Interviewer: The target is an autophagy-related protein from Morchella, with this sequence: MFKDDFNFAIRQEKYMAIMKKYPKCVPIVCESGSRGLHHMCRREFSVERTQTLAGVMWRIRRDAKVSETEALFVMVDGVVQPSSIEMGIIYDWAKDEDGWLYITYVKENTFGEEVKEVKEA

The starting minibinder is: RKRRFALFKFKNPEEVRYFFLELKRDAEVYARELLAQNPDLGDEGLRQYDVQLRTITRIYERLMKRFEQ

The predicted pose of the binder on its target:
């Protein structure tokens, strides 16, 4: 996970760097929330503010090699978002304090079931 | 040891109905965007629409049964 690999200061430095390169874009960290989904080759990227989540989902399918037989859903703060929403709108209300927008992609088996995760010590 | 989290906690059947109605509409939007950006895909857009819709329906039915119990 991006937050496990880099401390806050480094994540901010990476944010500043990507914003310098793409000043009018939305900086995204895109990570898997399901076992059995491949990780993206590039989990950090920027998109135009007007880019819909649908376009990002297509990018995820290609880069993470999601099977054409599996449904894909994208969450922000644990809430599935509609494909028609523009990424700039999501960014304005959900950006992290480090500057990044964190999104998580999941498949059916993660969706809608009640479970309790216990952290093993 | 890992356990699946409840991604959504629905208070009542009406919340489930509204959420999944929006997801079904969204599957159509997703398929249209996919085909618009990649007109050469042909049947792939229809397959992805079908997969999304069938999965959404299955999840909806599973969740609604929990309220019946």
């Amino acid at each position: 996970m991006f937050k496990d690999d880099f401390n806050f200061a480094i994540r901010q430095e990476k944010y500043m760097a990507i914003m310098k390169k793409y000043p009018k874009c939305v900086p995204i960290v895109c990570e898997s929330g399901s076992r059995g989904l491949h990780h993206m080759c590039r989990r950090e990227f920027s998109v135009e503010r007007t880019q819909t989540l649908a376009g990002v989902m297509w990018r995820i399918r290609r880069d993470a090699k999601v099977s054409e037989t599996e449904a894909l859903f994208v969450m922000v703060d644990g809430v599935v978002q509609p494909s028609s929403i523009e990424m700039g709108i999501i960014y304005d209300w959900a950006k992290d304090e480090d500057g990044w927008l964190y999104i998580t992609y999941v498949k059916e088996n993660t969706f809608g079931e009640e479970v309790k995760e216990v952290k093993e010590a | 040891r890992k356990r699946r989290f409840a991604l959504f906690k629905f208070k009542n059947p009406e919340e489930v109905r509204y959420f999944f109605l929006e997801l079904k509409r969204d599957a159509e939007v997703y398929a249209r965007e996919l085909l618009a950006q990649n007109p050469d895909l042909g049947d792939e857009g229809l397959r992805q629409y079908d997969v999304q819709l069938r999965t959404i329906t299955r999840i909806y039915e599973r969740l609604m049964k929990r309220f019946e119990q």

Designer: Every structure and binding effect discussed here is a prediction, and none has been measured.

Interviewer: The first trial is L23M. Is it an improvement over the template, meaning the best design so far?

Designer: No, it's predicted to be on par. In the binder's first helix, Leu23 only grazes the target's Phe73. The longer methionine rests against both Phe73 and Val80, but the added hydrophobic contact brings no clear benefit, so leucine stays.

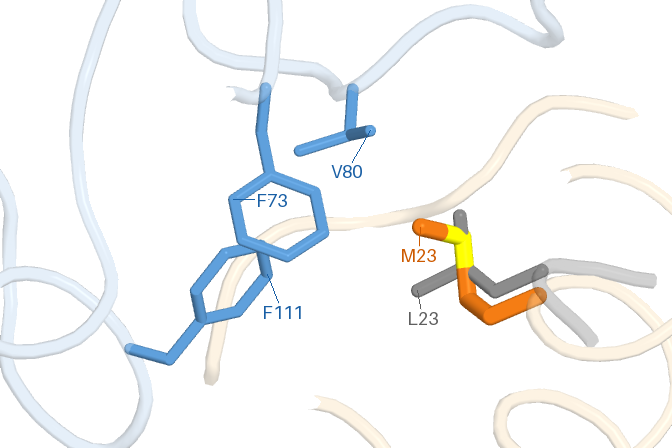
L23M beside the target's Phe73, Val80 and Phe111, with the old side chain in gray, the new one in orange and target residues in blue. Here and below, any dashes link polar atoms that lie close in one sampled model; a bond that most other predictions lack is treated as absent in the text.

Interviewer: What's the binding verdict on F5Y?

Designer: Indifferent, with no real change predicted. Phe5, in the binder's opening loop, brushes the target's Thr110 and Glu117, and tyrosine is just as loosely engaged with Lys116 and Glu117. Elsewhere, the binder's Gln52 loses its hydrogen bond to the target's Arg61. The template is unchanged.

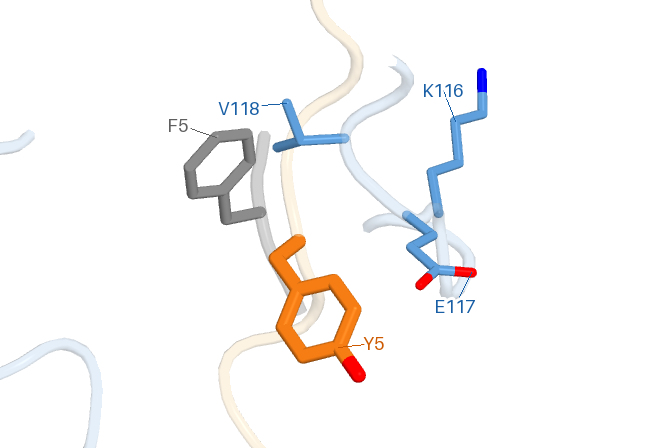
F5Y near the target's Lys116, Glu117 and Val118, with the old binder overlaid on the new pose.

Interviewer: Suppose I say V51T would impair recognition of the target. True?

Designer: Not true; predicted recognition improves. Val51, in the binder's second helix, lies against the target's loop residues Thr69, Glu70 and Ala71. Threonine keeps those contacts and adds a hydrogen bond to the backbone of Glu68, which the binder's Arg47 now also leans on. A similarly sized side chain with a hydroxyl probably suits this polar loop. This becomes the template.

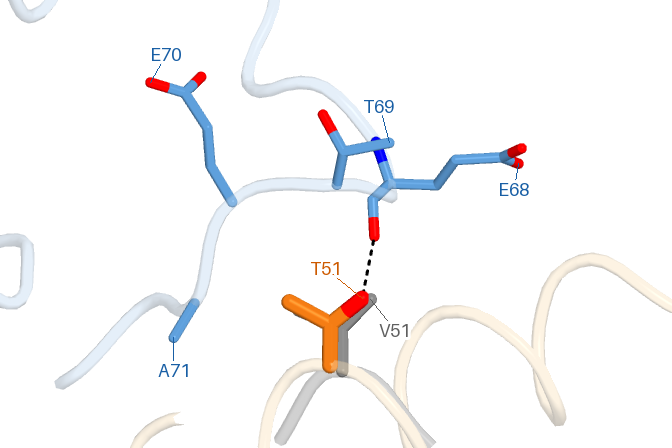
V51T with the target's Glu68, Thr69, Glu70 and Ala71.

Interviewer: Where does Y30F land relative to that template?

Designer: Below it, by prediction. Tyr30, in the binder's first helix, sits against the target's Ala54, Met57 and Ser83. Removing just its hydroxyl leaves no reliable binding arrangement, so there are no new contacts to explain the drop. Tyrosine stays.

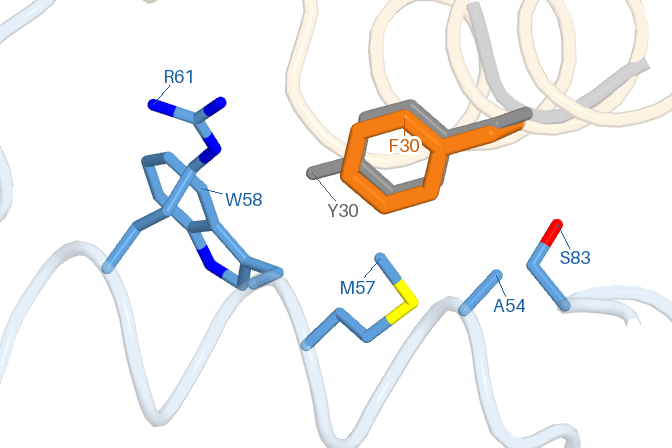
Y30F near the target's Ala54, Met57, Trp58, Arg61 and Ser83.

Interviewer: With A6E, F8N and E33D together, would the binder lose grip?

Designer: Yes, its modelled grip loosens. In the binder's loop, position 6 skims the target with either side chain, but Asn8 gives up Phe8's contact with the target's Phe111. In the first helix, the shorter Asp33 loses Glu33's hold on the target's Thr52 and Ala54. The binder's Glu44 and Thr51 also slip off the target's Trp58 and Ala71, respectively. Lost packing is a plausible cause, though no single substitution can be blamed, and none is kept.

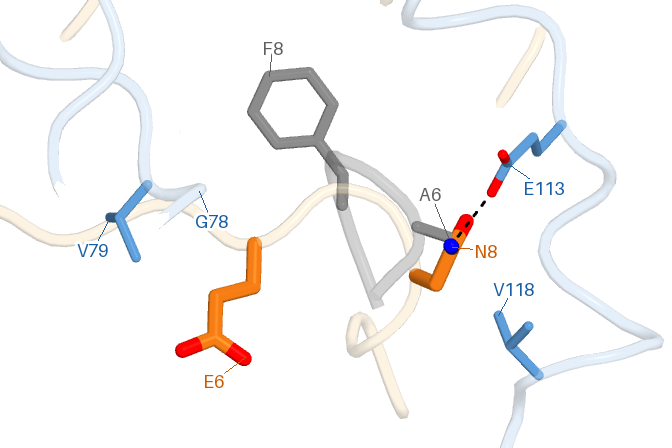
F8N and A6E near the target's Gly78, Val79, Glu113 and Val118, with the old binder overlaid on the new pose.

Interviewer: Does Y30D improve on the template?

Designer: No, it's a predicted step backward, and the binder's placement becomes uncertain. A short, charged aspartate probably cannot replace the ring that covers the target's Ala54 and Met57. Still, phenylalanine also fares worse in this template, so ring loss can't be the whole story at this position. Tyr30 remains.

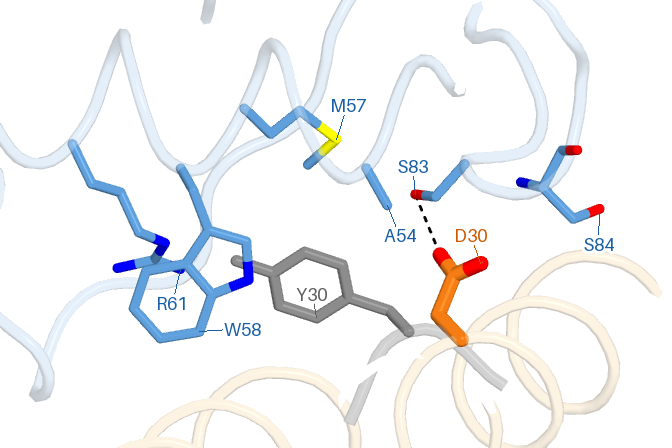
Y30D near the target's Ala54, Met57, Trp58, Arg61, Ser83 and Ser84.

Interviewer: What's the verdict on E44V?

Designer: Unfavorable: weaker predicted binding. Glu44, in the binder's second helix, touches the target's Trp58 and sits near the like-charged Glu68. Valine removes that repulsion and still touches Trp58, but the binder's Gln48 loses its hydrogen bond to the target's Arg61. That loss may outweigh any relief, and the substitution is dropped.

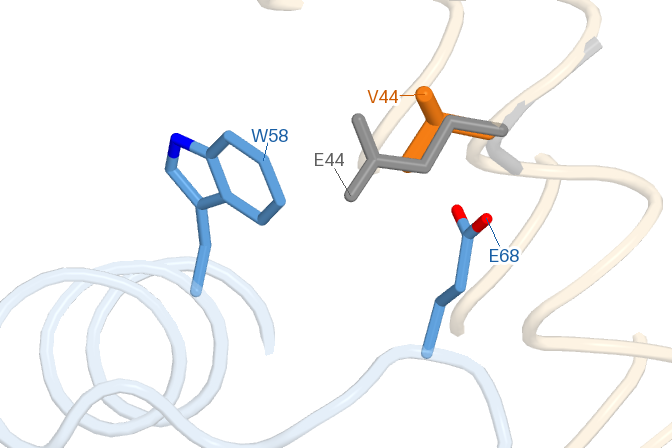
E44V with the target's Trp58 and Glu68.

Interviewer: And E44M would impair recognition. True?

Designer: True, according to the prediction. Methionine contacts the target's Glu68 instead of Trp58, and the binder shifts. Its Asp26 gains a hydrogen bond to the target's Ser84 backbone, its Tyr30 gains one to Arg61, and its Asn38 meets Trp58. Those gains don't explain the decline. Neither hydrophobic replacement helps, so Glu44 stays.

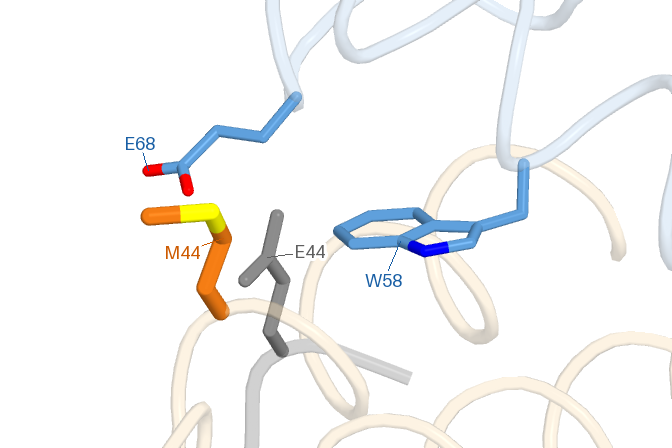
E44M with the target's Trp58 and Glu68.

Interviewer: Where does the combination of D26Q, V29D and Y30F land?

Designer: Above the template in predicted binding. All three lie in the binder's first helix, and the pose shifts. Asp26 engages the target's Pro82 and Ser83, whereas the longer Gln26 reaches Met57, Val74 and Val80 and hydrogen-bonds to the backbone of Val74 and Gln81, while its own backbone bonds to Ser83. Asp29 turns valine's simple contact with Ser84 into a hydrogen bond and also touches Ser83. Phe30 retains Ala54 and Met57 and adds Trp58 and Arg61.

The binder's Glu22 and Leu23 also settle against the target's Val80, although the contacts from Glu44 to Trp58 and Thr51 to Ala71 go. Since Y30F alone is predicted to hurt, its effect seems to depend on its neighbors. All three enter the template, with the credit undivided.

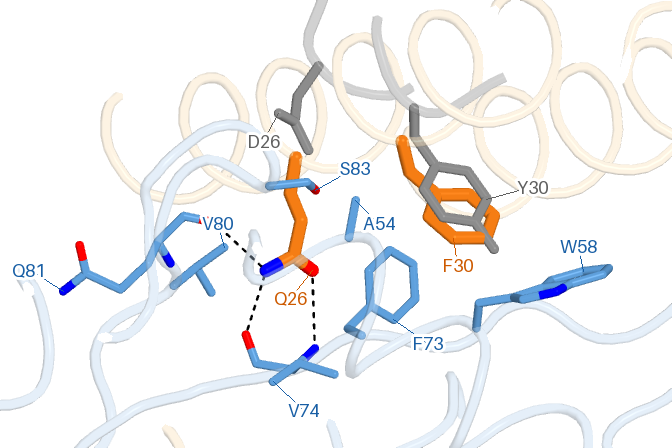
D26Q and Y30F among the target's Ala54, Trp58, Phe73, Val74, Val80, Gln81 and Ser83.

Interviewer: Would K9L with R62P cost the binder its grip?

Designer: Yes, the computed grip loosens. In the binder's loop, Leu9 finds the target's Val115, where lysine has no lasting partner. But Pro62 removes Arg62's salt bridge to the target's Glu108, and proline may also disturb the second helix. The binder's Gln52 gains contact with the target's Phe73, while its Glu33 lets go of Thr52. Neither substitution is kept.

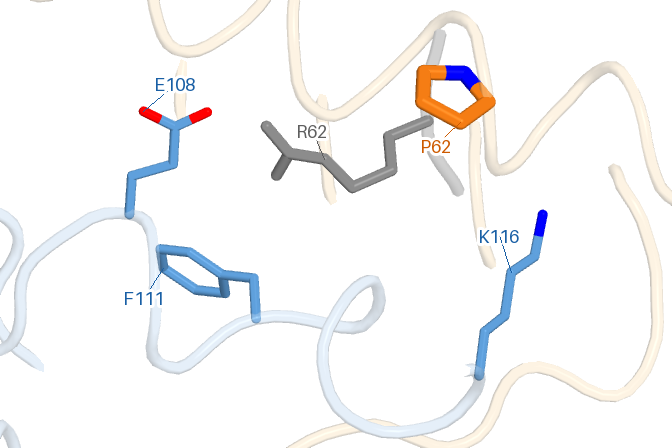
R62P near the target's Glu108, Phe111 and Lys116.

Interviewer: Are K9L, Q48S and R62Y together an improvement?

Designer: No, they're a large predicted step backward, with no trustworthy pose. Serine is probably too short to reproduce Gln48's contacts from the second helix to the target's Arg61 and Glu68, and tyrosine cannot make Arg62's salt bridge. Both trials that remove Arg62 fare worse, but both include K9L, so the cause isn't isolated. The template stands.

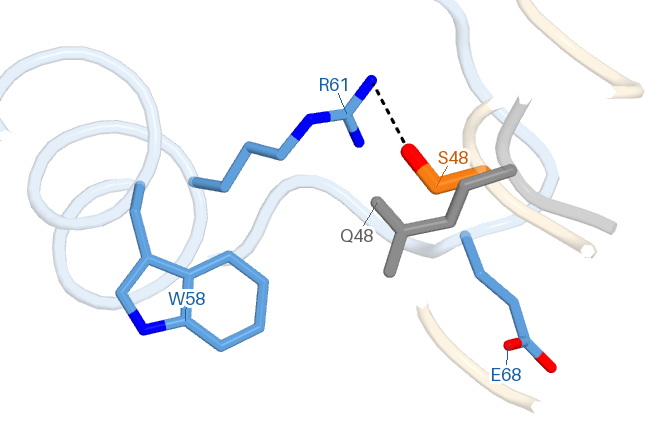
Q48S near the target's Trp58, Arg61 and Glu68.

Interviewer: What's the verdict on F8Y, D29V and E33D?

Designer: Strongly unfavorable: predicted binding is much weaker, and the pose is unresolved. The set adds a hydroxyl where the binder's Phe8 meets the target's hydrophobic Met75 and Phe111, removes Asp29's ability to hydrogen-bond with Ser84, and shortens Glu33, which bonds to Thr52. Any of these could contribute, and all are discarded.

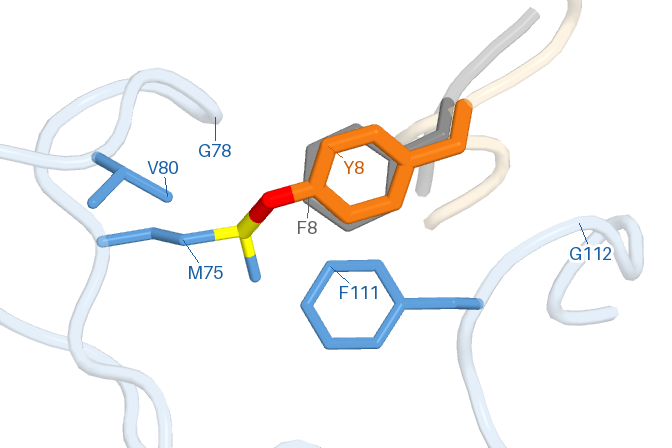
F8Y near the target's Met75, Gly78, Val80, Phe111 and Gly112.

Interviewer: Q26Y, T51K and Q52D would impair recognition. True?

Designer: True, and severely in the prediction, which yields no dependable placement. Tyrosine lacks the amide with which the binder's Gln26 engages the target's backbone. Lysine is much longer than Thr51, which fits against the target's Thr69 and Glu70. Aspartate may not reach the target's Arg61 and Leu72 backbone, the hydrogen-bond partners of Gln52. These are possible reasons only, and the template is unchanged.

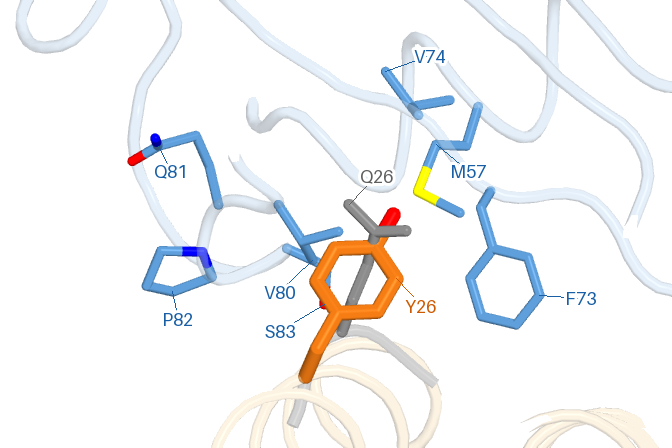
Q26Y among the target's Met57, Phe73, Val74, Val80, Gln81, Pro82 and Ser83.

Interviewer: Where does L34M land?

Designer: Above the template, in the prediction. Both side chains reach from the binder's first helix to the target's Trp58. The pose shifts, the binder's Phe30 backbone gains a hydrogen bond to the target's Ser83, and Gln26 stops packing against Val74. Flexible methionine may let the helix settle better beside the tryptophan. It joins the template.

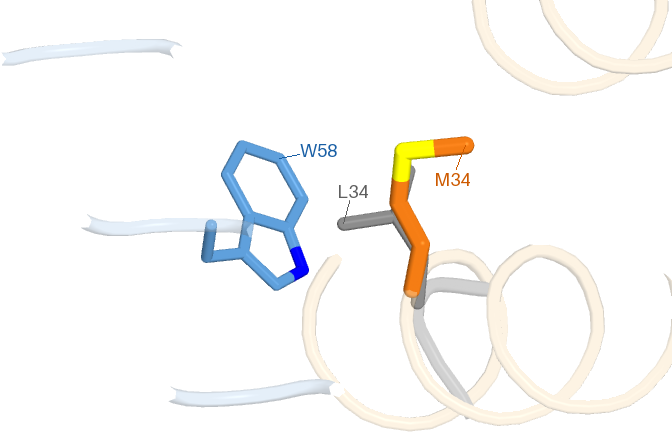
L34M with the target's Trp58.

Interviewer: Would E22R with E33I loosen the grip?

Designer: No, the grip is expected to tighten. Both are in the binder's first helix. Arg22 keeps glutamate's contact with the target's Val80 and adds a hydrogen bond to its backbone. Ile33 gives up Glu33's bond to the target's Thr52 but nestles against Ala54 and Ser84, suggesting that packing can serve here without a charge. Their separate effects are unknown, and both go into the template.

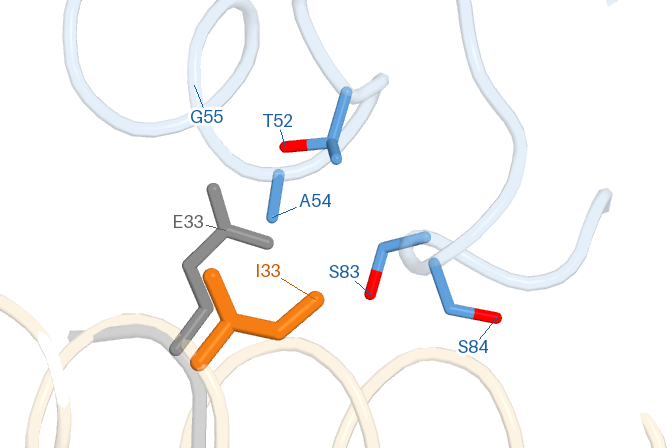
E33I near the target's Thr52, Ala54, Gly55, Ser83 and Ser84.

Interviewer: Is Q48I an improvement?

Designer: No, it's computed to be on par. The binder's Gln48 lies against the target's Arg61, while isoleucine meets Glu68 instead. The binder's Arg47 also gains contact with Glu68, and Thr51 with Ala71. The exchange appears to balance out, so glutamine stays.

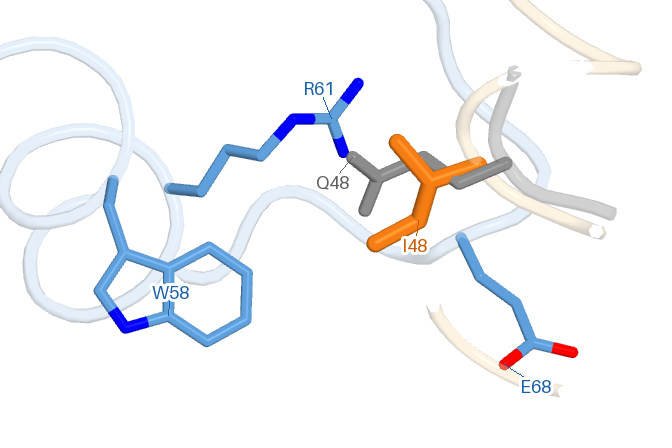
Q48I with the target's Trp58, Arg61 and Glu68.

Interviewer: What's the verdict on A6G, F20Y and L23M?

Designer: Indifferent: predicted binding holds steady. In the binder's loop, Gly6 loses alanine's faint touch on the target's Val115. In the first helix, neither residue at position 20 engages the target consistently, and Met23 keeps leucine's contact with Phe73 but loses Val80. The binder's Phe19 picks up Val80 and its Arg22 reaches Val79, perhaps compensating. None is carried forward.

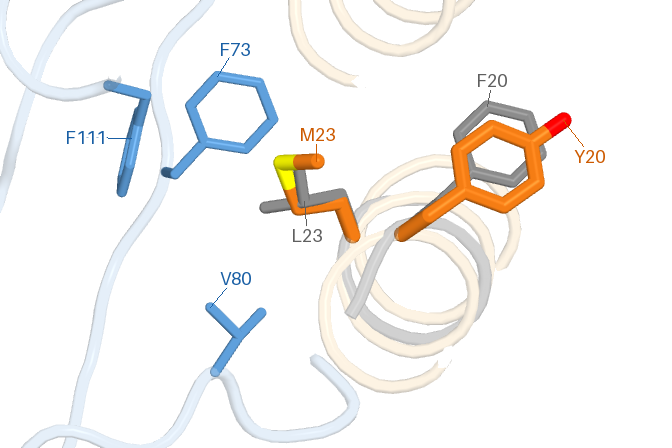
L23M and F20Y near the target's Phe73, Val80 and Phe111.

Interviewer: Which design is best overall?

Designer: The one carrying E22R, D26Q, V29D, Y30F, E33I, L34M and V51T. It is predicted to bind far better than the starting design, with a confidently modelled interface.

Its sequence is: RKRRFALFKFKNPEEVRYFFLRLKRQAEDFARIMLAQNPDLGDEGLRQYDTQLRTITRIYERLMKRFEQ

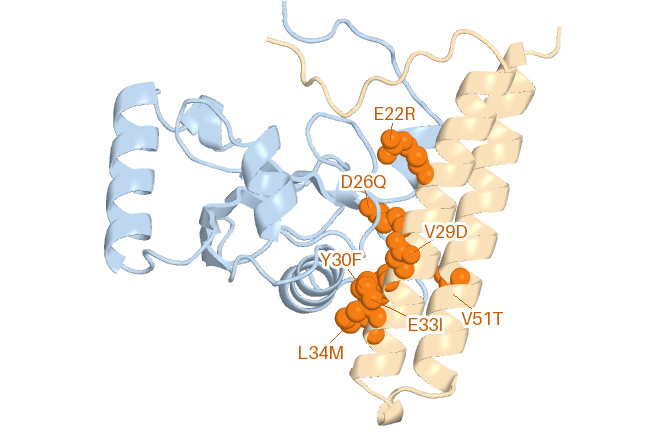
The whole final complex, with the target in pale blue, the binder in pale orange and side chains that differ from the start as orange spheres.

Interviewer: What does this target want from a binder?

Designer: The predictions favor hydrophobic cover for two patches. The binder's Phe30, Ile33, Met34 and Leu41 cover the target's helix around Ala54, Met57 and Trp58. Its Phe8, Phe19, Leu23, Ile56 and Ile59 cover the surface formed by the target's Phe73, Met75, Val80 and Phe111.

They also favor polar side chains with the right reach. The binder's Arg22, Gln26 and Gln52 hydrogen-bond to the target's backbone, Gln52 also bonds to Arg61, and Asp29 bonds to Ser84. The binder's Arg58 and Arg62 pair with the target's Glu108. Small, polar Thr51 suits the target's Thr69 and Glu70, although its bond to Glu68 doesn't persist in the final model.

The predictions argue against aspartate at binder position 30, and against valine or methionine at 44 despite the neighboring like charge. More tentatively, because these changes come in groups, they favor avoiding a more polar residue at 8, aspartate at 33, replacement of Arg62, and disruption of the Gln26, Thr51 and Gln52 set. Above all, they favor judging neighboring positions together, since phenylalanine at 30 is a setback alone but part of an improvement alongside Gln26 and Asp29.